# Substitutions in a minibinder against CdiI

The target is the ribonuclease toxin immunity protein CdiI from Ralstonia solanacearum.

Target sequence: MKGALKMDLFDAGGFRNDLDRIVKSFFNSIYDQGRFVWALKLLVKKQGCVINEDYCLFPDVEGAADPSFHFEGVMFGGPDGEVIVSEDQYDEYLNLACERYIGLCPNDFRDVGEILKGKLV

Starting minibinder sequence: MKKLTLEEMVEELKKNPKLAKEFFKVLVLGLGEIPITSEMNEDFYIFIRVQKEYTERYGFEEFVKLFQ

Structure prediction before any mutation:
């Protein structure tokens, strides 16, 4: 209950539903593995990644032959399931994750800010 | 538009076994991280679909055997 030295990015007790849990679990994974800034650089370019059983994927309607890659939104997945969120939901989660990250790792404030300035729309 | 069968997807993964084993290491074994480049998008998505569909049809142990 009181783990001030080992804080999660998002508190597991606060998940509102399965979609919320799956998306936040991805961000918890990149934080727990010390890869938050690494992943953020990919995400702002709409490039996917996988880390420790969790993944985030963006649609590739122009390059992919398989029509299932023509989904709209952003896909998050892991051992507990897979969801597609809207681009607006994705932006909200990304901003929330960055706010939480800066709160836990304030020394990275400038780096996170510079990466977000290059975010693709 | 041609939708791949499970068997065709398995054959696609076998065309690049090093990449499929890297996906297995990270996604299934939870060891490490991979950026998914534009050249990898389709292969990674096929991997996810094979993992789900093969496991549902034949069980997780049979899925694992594909990469031995």
């Amino acid at each position: 209950m009181k783990g001030a030295l080992k804080m999660d990015l998002f508190d597991a007790g606060g998940f509102r539903n399965d979609l919320d849990r799956i998306v936040k679990s991805f961000f918890n994974s990149i934080y727990d593995q010390g890869r938050f800034v690494w992943a953020l650089k990919l995400l702002v370019k709409k490039q996917g990644c996988v880390i420790n059983e969790d993944y985030c994927l963006f649609p590739d309607v122009e390059g992919a032959a398989d029509p299932s890659f023509h989904f709209e939104g952003v896909m998050f997945g892991g051992p507990d399931g897979e969801v597609i969120v809207s681009e607006d939901q994705y932006d909200e989660y990304l901003n929330l994750a960055c706010e939480r990250y800066i709160g836990l790792c304030p020394n990275d404030f400038r780096d996170v800010g510079e990466i977000l300035k290059g975010k693709l729309v | 538009m041609k939708k791949l069968t499970l068997e065709e997807m398995v054959e696609e993964l076998k065309k690049n076994p090093k990449l499929a084993k890297e996906f297995f290491k990270v996604l299934v074994l939870g060891l490490g991280e991979i950026p998914i480049t534009s050249e990898m998008n389709e292969d990674f998505y096929i991997f996810i679909r094979v993992q789900k569909e093969y496991t549902e049809r034949y069980g997780f142990e049979e899925f694992v055997k594909l990469f031995q």

All structures and outcomes here are computed predictions, and none has been measured in the lab.

## L27A

The first candidate shortens Leu27, which sits in the binder's second helix and leans against the target's Val50, Glu53 and Tyr55. Predicted binding is essentially unchanged, so the starting design remains the parent, the design on which the next substitution is made.

Ala27 only grazes Val50 and Glu53. Elsewhere, binder Glu42 picks up target Ala65 and Asp66, while binder Asn41 loses a hydrogen bond to target Asp60. The leucine's bulk appears dispensable.

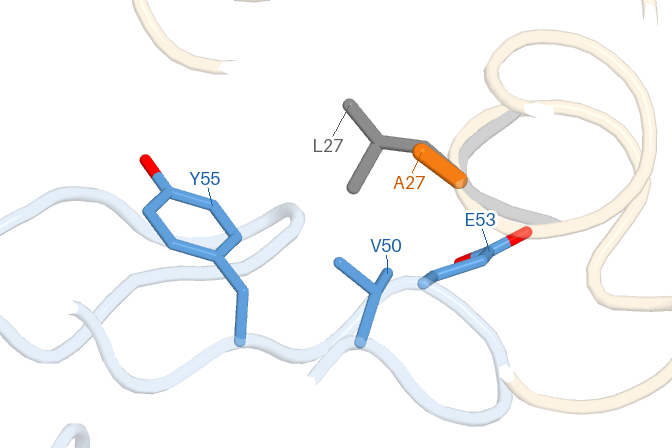
L27A beside target Val50, Glu53 and Tyr55, with the old side chain gray, the new one orange and target residues blue. In every panel, a dashed line is a polar contact in that particular model; the text follows the consensus of the predictions, so the two can differ.

## K2R and I34F

Binder Lys2, in the N-terminal loop, just brushes target Pro67. Ile34, in the binder's strand, rests against target Val50 and pairs with it backbone to backbone. Together, arginine at 2 and phenylalanine at 34 are predicted to improve binding, and this candidate becomes the parent.

Arg2 skims target Asp66, and Phe34 keeps the isoleucine's contacts. The backbone of binder Gly32 gains a hydrogen bond to target Asn52, though some packing with target Ile51 and Trp38 goes. This candidate alone cannot tell us which substitution matters.

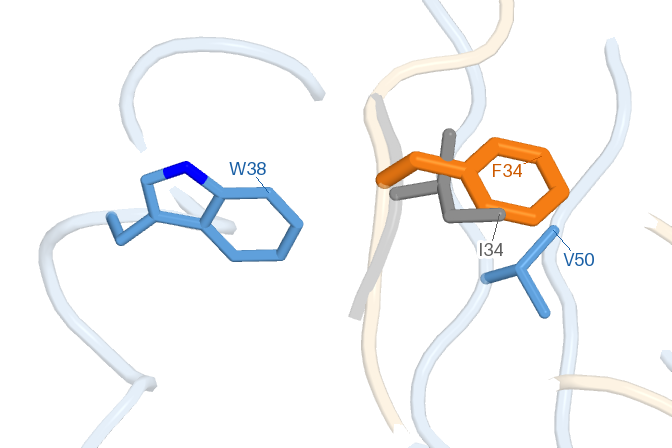
I34F with target Trp38 and Val50.

## R2K

Next, binder Arg2, with its faint contact to target Asp66, reverts to lysine. The prediction hardly moves, and the parent keeps its arginine.

Lys2 is similarly peripheral, at the edge of target Asp66 and Pro67. Because this candidate is the starting design plus I34F alone, the earlier gain can be assigned to the phenylalanine.

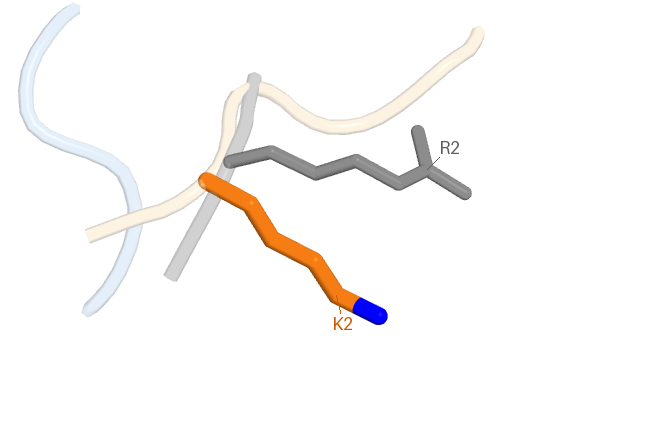
R2K, with no target residue near enough to be drawn.

## F34Q

Glutamine replaces binder Phe34, the strand residue lying against target Val50. This substitution is predicted to impair binding and is dropped.

Gln34 retains the backbone pairing and still touches Val50, but the hydrogen bond that binder Gly32 had gained to target Asn52 disappears. A polar amide is probably a poor cover for valine, whereas an aromatic ring may bury it better than either glutamine or isoleucine.

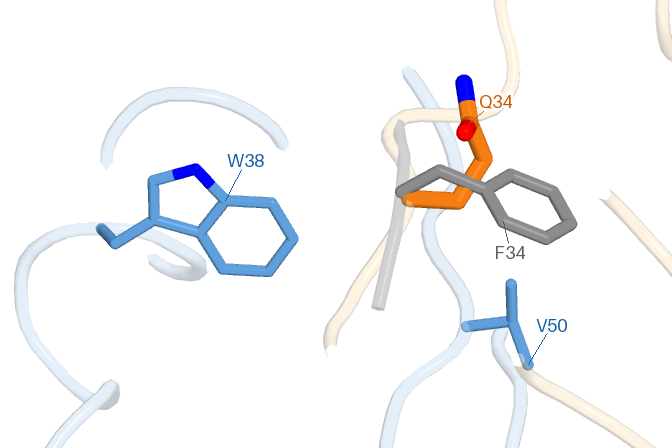
F34Q alongside target Trp38 and Val50.

## E33P

Binder Glu33, also in the strand, forms a salt bridge with target Arg35 and lies against that residue, Trp38 and Ile51. Proline here is predicted to impair binding severely, so Glu33 stays.

Pro33 touches the same residues but has no charge to offer Arg35. Binder Gly32 also loses its backbone pairing with target Asn52, and binder Leu27 leaves target Tyr55. The cost could come from the missing salt bridge, from proline distorting the strand, or from both.

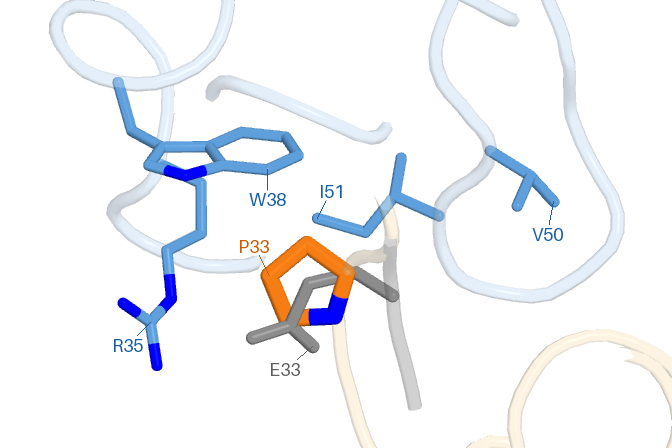
E33P among target Arg35, Trp38, Val50 and Ile51.

## E42I

In the binder's third helix, Glu42 contacts target Ala64 and Phe69, and this candidate makes it isoleucine. The result is a large predicted impairment of binding, and the parent is retained.

The binder can no longer be placed reliably on the target, so there are no new contacts to explain the loss. Possibly a bulky, wholly nonpolar side chain is ill suited to the edge of this acidic target loop.

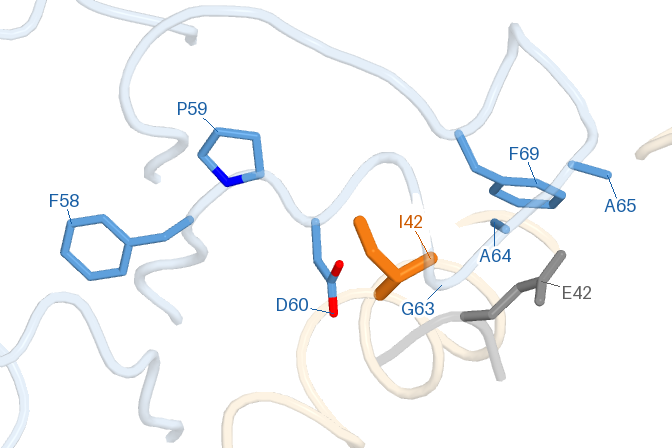
E42I near target Asp60, Ala64, Ala65 and Phe69.

## V26E and I36L

Val26, in the binder's second helix, meets target Val50 and Asn52. Binder Ile36, just past the strand, nestles among target Gly48, Cys49, Val50 and Leu57, its backbone hydrogen-bonded to Gln47 and Gly48. Changing them to glutamate and leucine is predicted to impair binding greatly, and neither substitution is kept.

The modelled complex is too uncertain to interpret. A charge beside Val50 or altered branching at position 36 could each be costly, and the pair does not separate them.

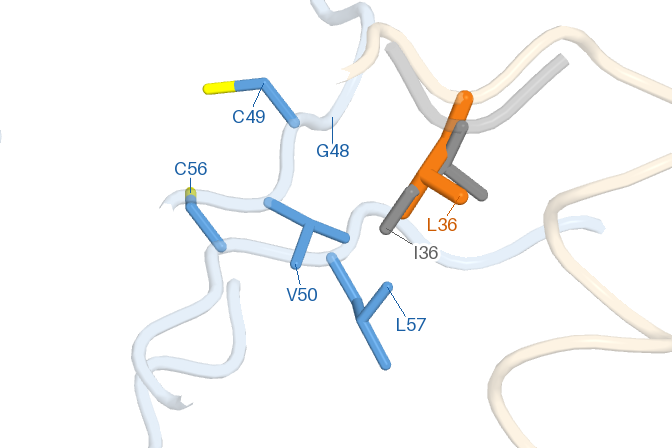
I36L with target Gly48, Cys49, Val50, Cys56 and Leu57.

## E33P and N41K

Proline again replaces binder Glu33, the partner of target Arg35, while lysine replaces Asn41, a third-helix residue touching target Asp60. Predicted binding is again heavily impaired, and the parent stands.

Lys41 hydrogen-bonds to the backbone of target Phe58 and Pro59. However, the salt bridge is gone, as is the hydrogen bonding between binder Gly32 and target Asn52. The damage resembles that from E33P alone, so the proline probably masks whatever the lysine does.

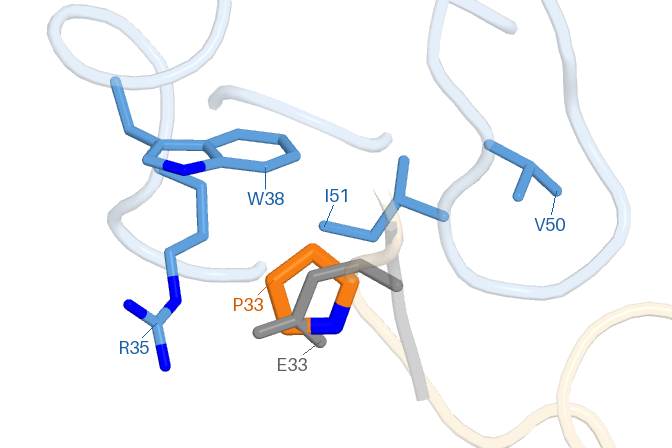
E33P, from the paired substitution, with target Arg35, Trp38, Val50 and Ile51.

## I48Y

Further along the binder's third helix, Ile48 sits against target Tyr55. Exchanging it for tyrosine is predicted to impair binding sharply, and the isoleucine is retained.

No trustworthy binding arrangement emerges, which leaves the cause open. A reasonable guess is that the long, rigid ring does not fit where the helix meets Tyr55.

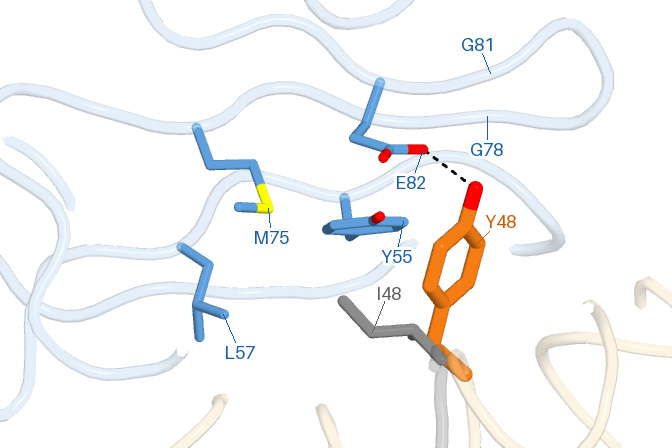
I48Y amid target Tyr55, Leu57, Met75 and Glu82.

## N41Q

Binder Asn41, next to target Asp60, grows by a methylene to become glutamine. The longer amide is predicted to improve binding, and it joins K2R and I34F in the new parent.

Gln41 lies along target Leu57 and hydrogen-bonds to the backbone of Phe58. The extra reach plausibly lets it cover a nonpolar surface while satisfying its polar tip. Other contacts shift too: binder Tyr45 engages target Glu82, and binder Leu27 withdraws from target Val50 and Tyr55.

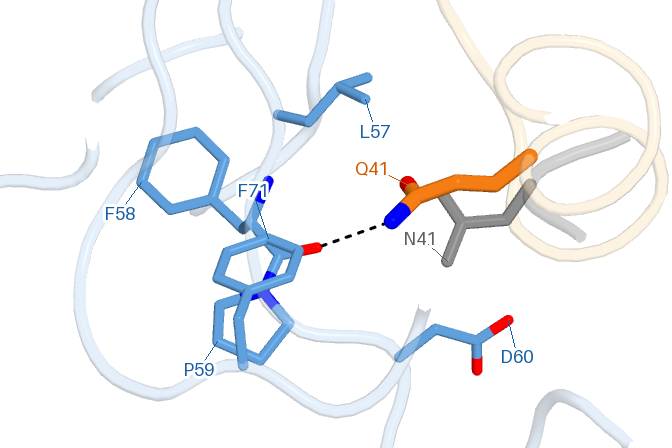
N41Q beside target Leu57, Phe58, Pro59, Asp60 and Phe71.

## G30H

Gly30, in the loop leading into the binder's strand, scarcely reaches target Asn52 and Glu53. With histidine there, predicted binding is impaired, so the glycine remains.

His30 does make fuller contact with both residues. But binder Val26 loses its backbone hydrogen bond with Glu53, and binder Arg49 loses its salt bridge to target Asp66. The loop may need glycine's small size or backbone freedom to seat its neighbours.

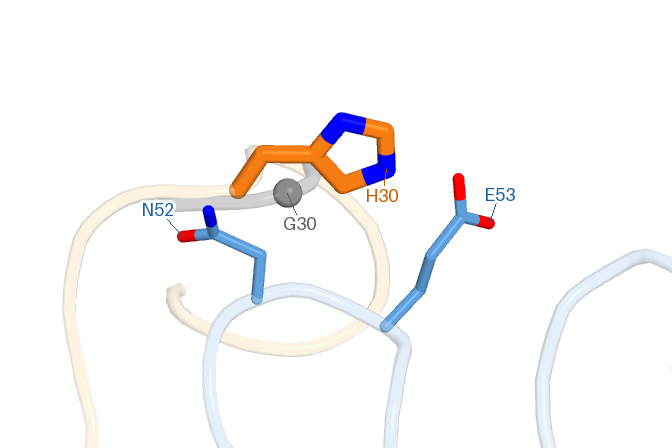
G30H next to target Asn52 and Glu53.

## Y45Q

Tyr45, in the binder's third helix, touches target Phe69, Met75 and Glu82, and hydrogen-bonds to the last. Glutamine in its place is predicted to improve binding and is carried into the parent.

Gln45 gives up Met75 and Glu82 and settles against Leu57 and Phe69. Meanwhile binder Lys3 and Glu42 gain contacts with target Asp66, and binder Leu27 returns to target Tyr55. Removing the ring may let the binder sit more snugly as a whole.

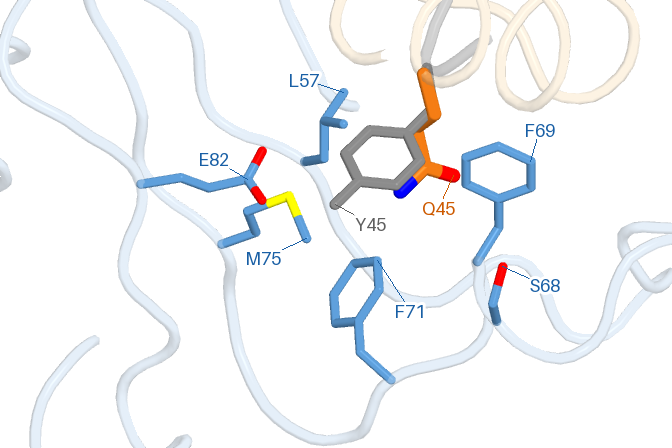
Y45Q with target Leu57, Phe69, Met75 and Glu82.

## V26M and I36L

Binder Val26 now contacts target Val50 and Ile51, with a backbone hydrogen bond to Glu53, while binder Ile36 still meets Gly48, Cys49, Val50 and Leu57. Methionine at 26 with leucine at 36 is predicted to impair binding severely, and the candidate is discarded.

Met26 keeps only Val50. Leu36 holds on around Gly48 but loses Leu57, and the side chain of binder Phe34 comes off Val50. This cluster seems sensitive to shape as well as hydrophobicity. I36L is common to both pairs tried at these positions, but without a test of it alone it cannot take the blame.

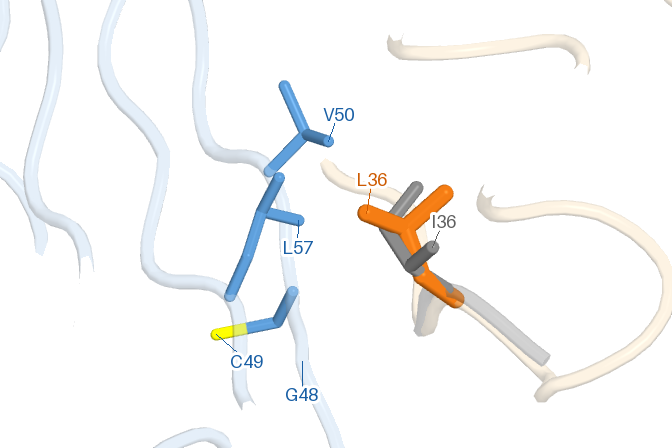
I36L near target Gly48, Cys49, Val50 and Leu57.

## S38N and Q45F

In the binder's third helix, Ser38 hydrogen-bonds to target Asp60, and Gln45 lies against target Leu57 and Phe69. They become asparagine and phenylalanine. The combination is predicted to impair binding, leaving the parent as it is.

Asn38 touches Asp60 without the hydrogen bond, while Phe45 extends its contacts to target Phe71 and Met75. A penalty for a ring at 45 would agree with the tyrosine result, but the lost serine bond could equally be responsible.

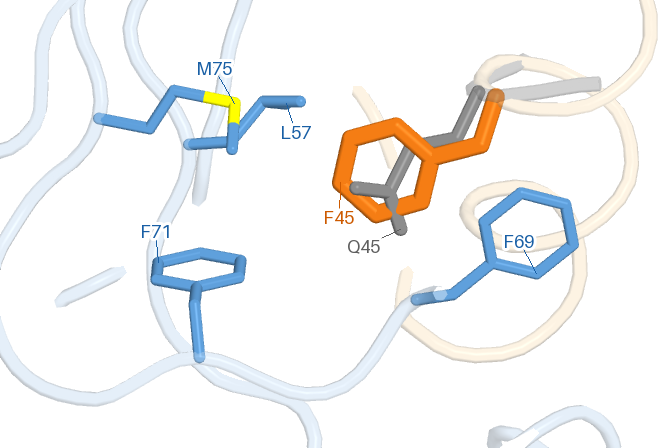
Q45F among target Leu57, Phe69, Phe71 and Met75.

## L4M

Leu4, in the binder's N-terminal loop, touches target Asp66 and hydrogen-bonds to it through its own backbone. Methionine leaves predicted binding about where it was and is not adopted.

Met4 reproduces these contacts, as one might expect if the backbone does most of the work here.

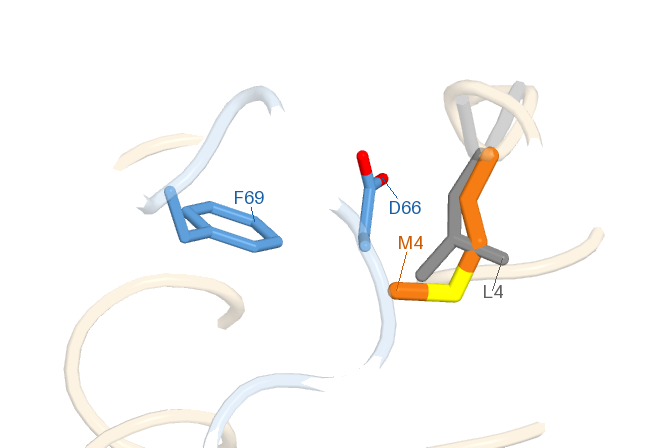
L4M with target Asp66 and Phe69.

## E42T

Binder Glu42 by now lies against target Ala64, Ala65 and Phe69 and hydrogen-bonds to the backbone of Ala65 and Asp66. Substituting threonine makes no appreciable difference to predicted binding, and the parent keeps glutamate.

Thr42 only skirts target Gly63, Ala64 and Phe69, so the glutamate's hydrogen bonds apparently add little. Threonine is beta-branched like isoleucine, which suggests that isoleucine's trouble lay in its greater bulk or lack of polarity.

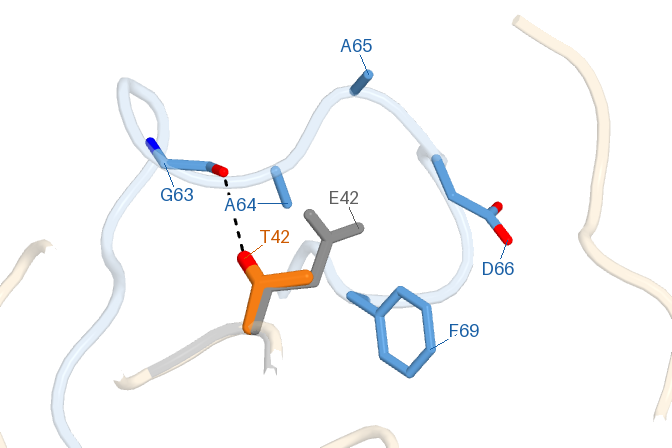
E42T beside target Gly63, Ala64, Ala65, Asp66 and Phe69.

## The final design: K2R, I34F, N41Q and Y45Q

The best design is the parent established by Y45Q. Together its substitutions are predicted to improve binding greatly over the start, and its interface is modelled with confidence.

Final sequence: MRKLTLEEMVEELKKNPKLAKEFFKVLVLGLGEFPITSEMQEDFQIFIRVQKEYTERYGFEEFVKLFQ

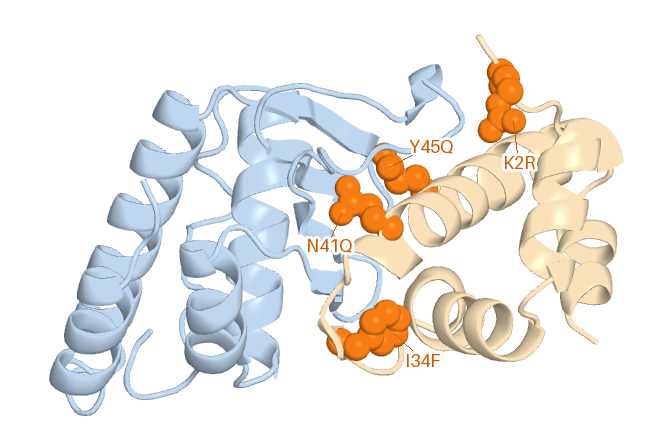
The whole final complex, with the target pale blue, the binder pale orange and side chains that differ from the start as orange spheres.

## What CdiI wants from a binder

The predictions favor a binder strand whose backbone, from Gly32 to Ile36, pairs with target Asn52, Val50 and Gly48. They prefer phenylalanine at binder position 34, over Val50, and glutamate at 33, facing target Arg35. Binder Val26, Ile36, Phe44 and Ile48 complete the nonpolar cover of target Val50, Tyr55 and Leu57, although Phe44 is untested.

Along the binder's third helix, they favor glutamines at 41 and 45, slender polar side chains that lie on target Leu57 and reach the Phe58 backbone and Phe69, respectively. Binder Ser38 supplies a hydrogen bond to target Asp60, and position 42 accepts polar glutamate or threonine. Binder positions 2, 4 and 27 tolerate the substitutions tried.

The predictions argue against proline at 33, glutamine at 34, histidine for Gly30, isoleucine at 42, tyrosine at 45 or 48, and reshaping Val26 and Ile36 together. On this surface, a side chain that touches more of the target does not necessarily improve predicted binding.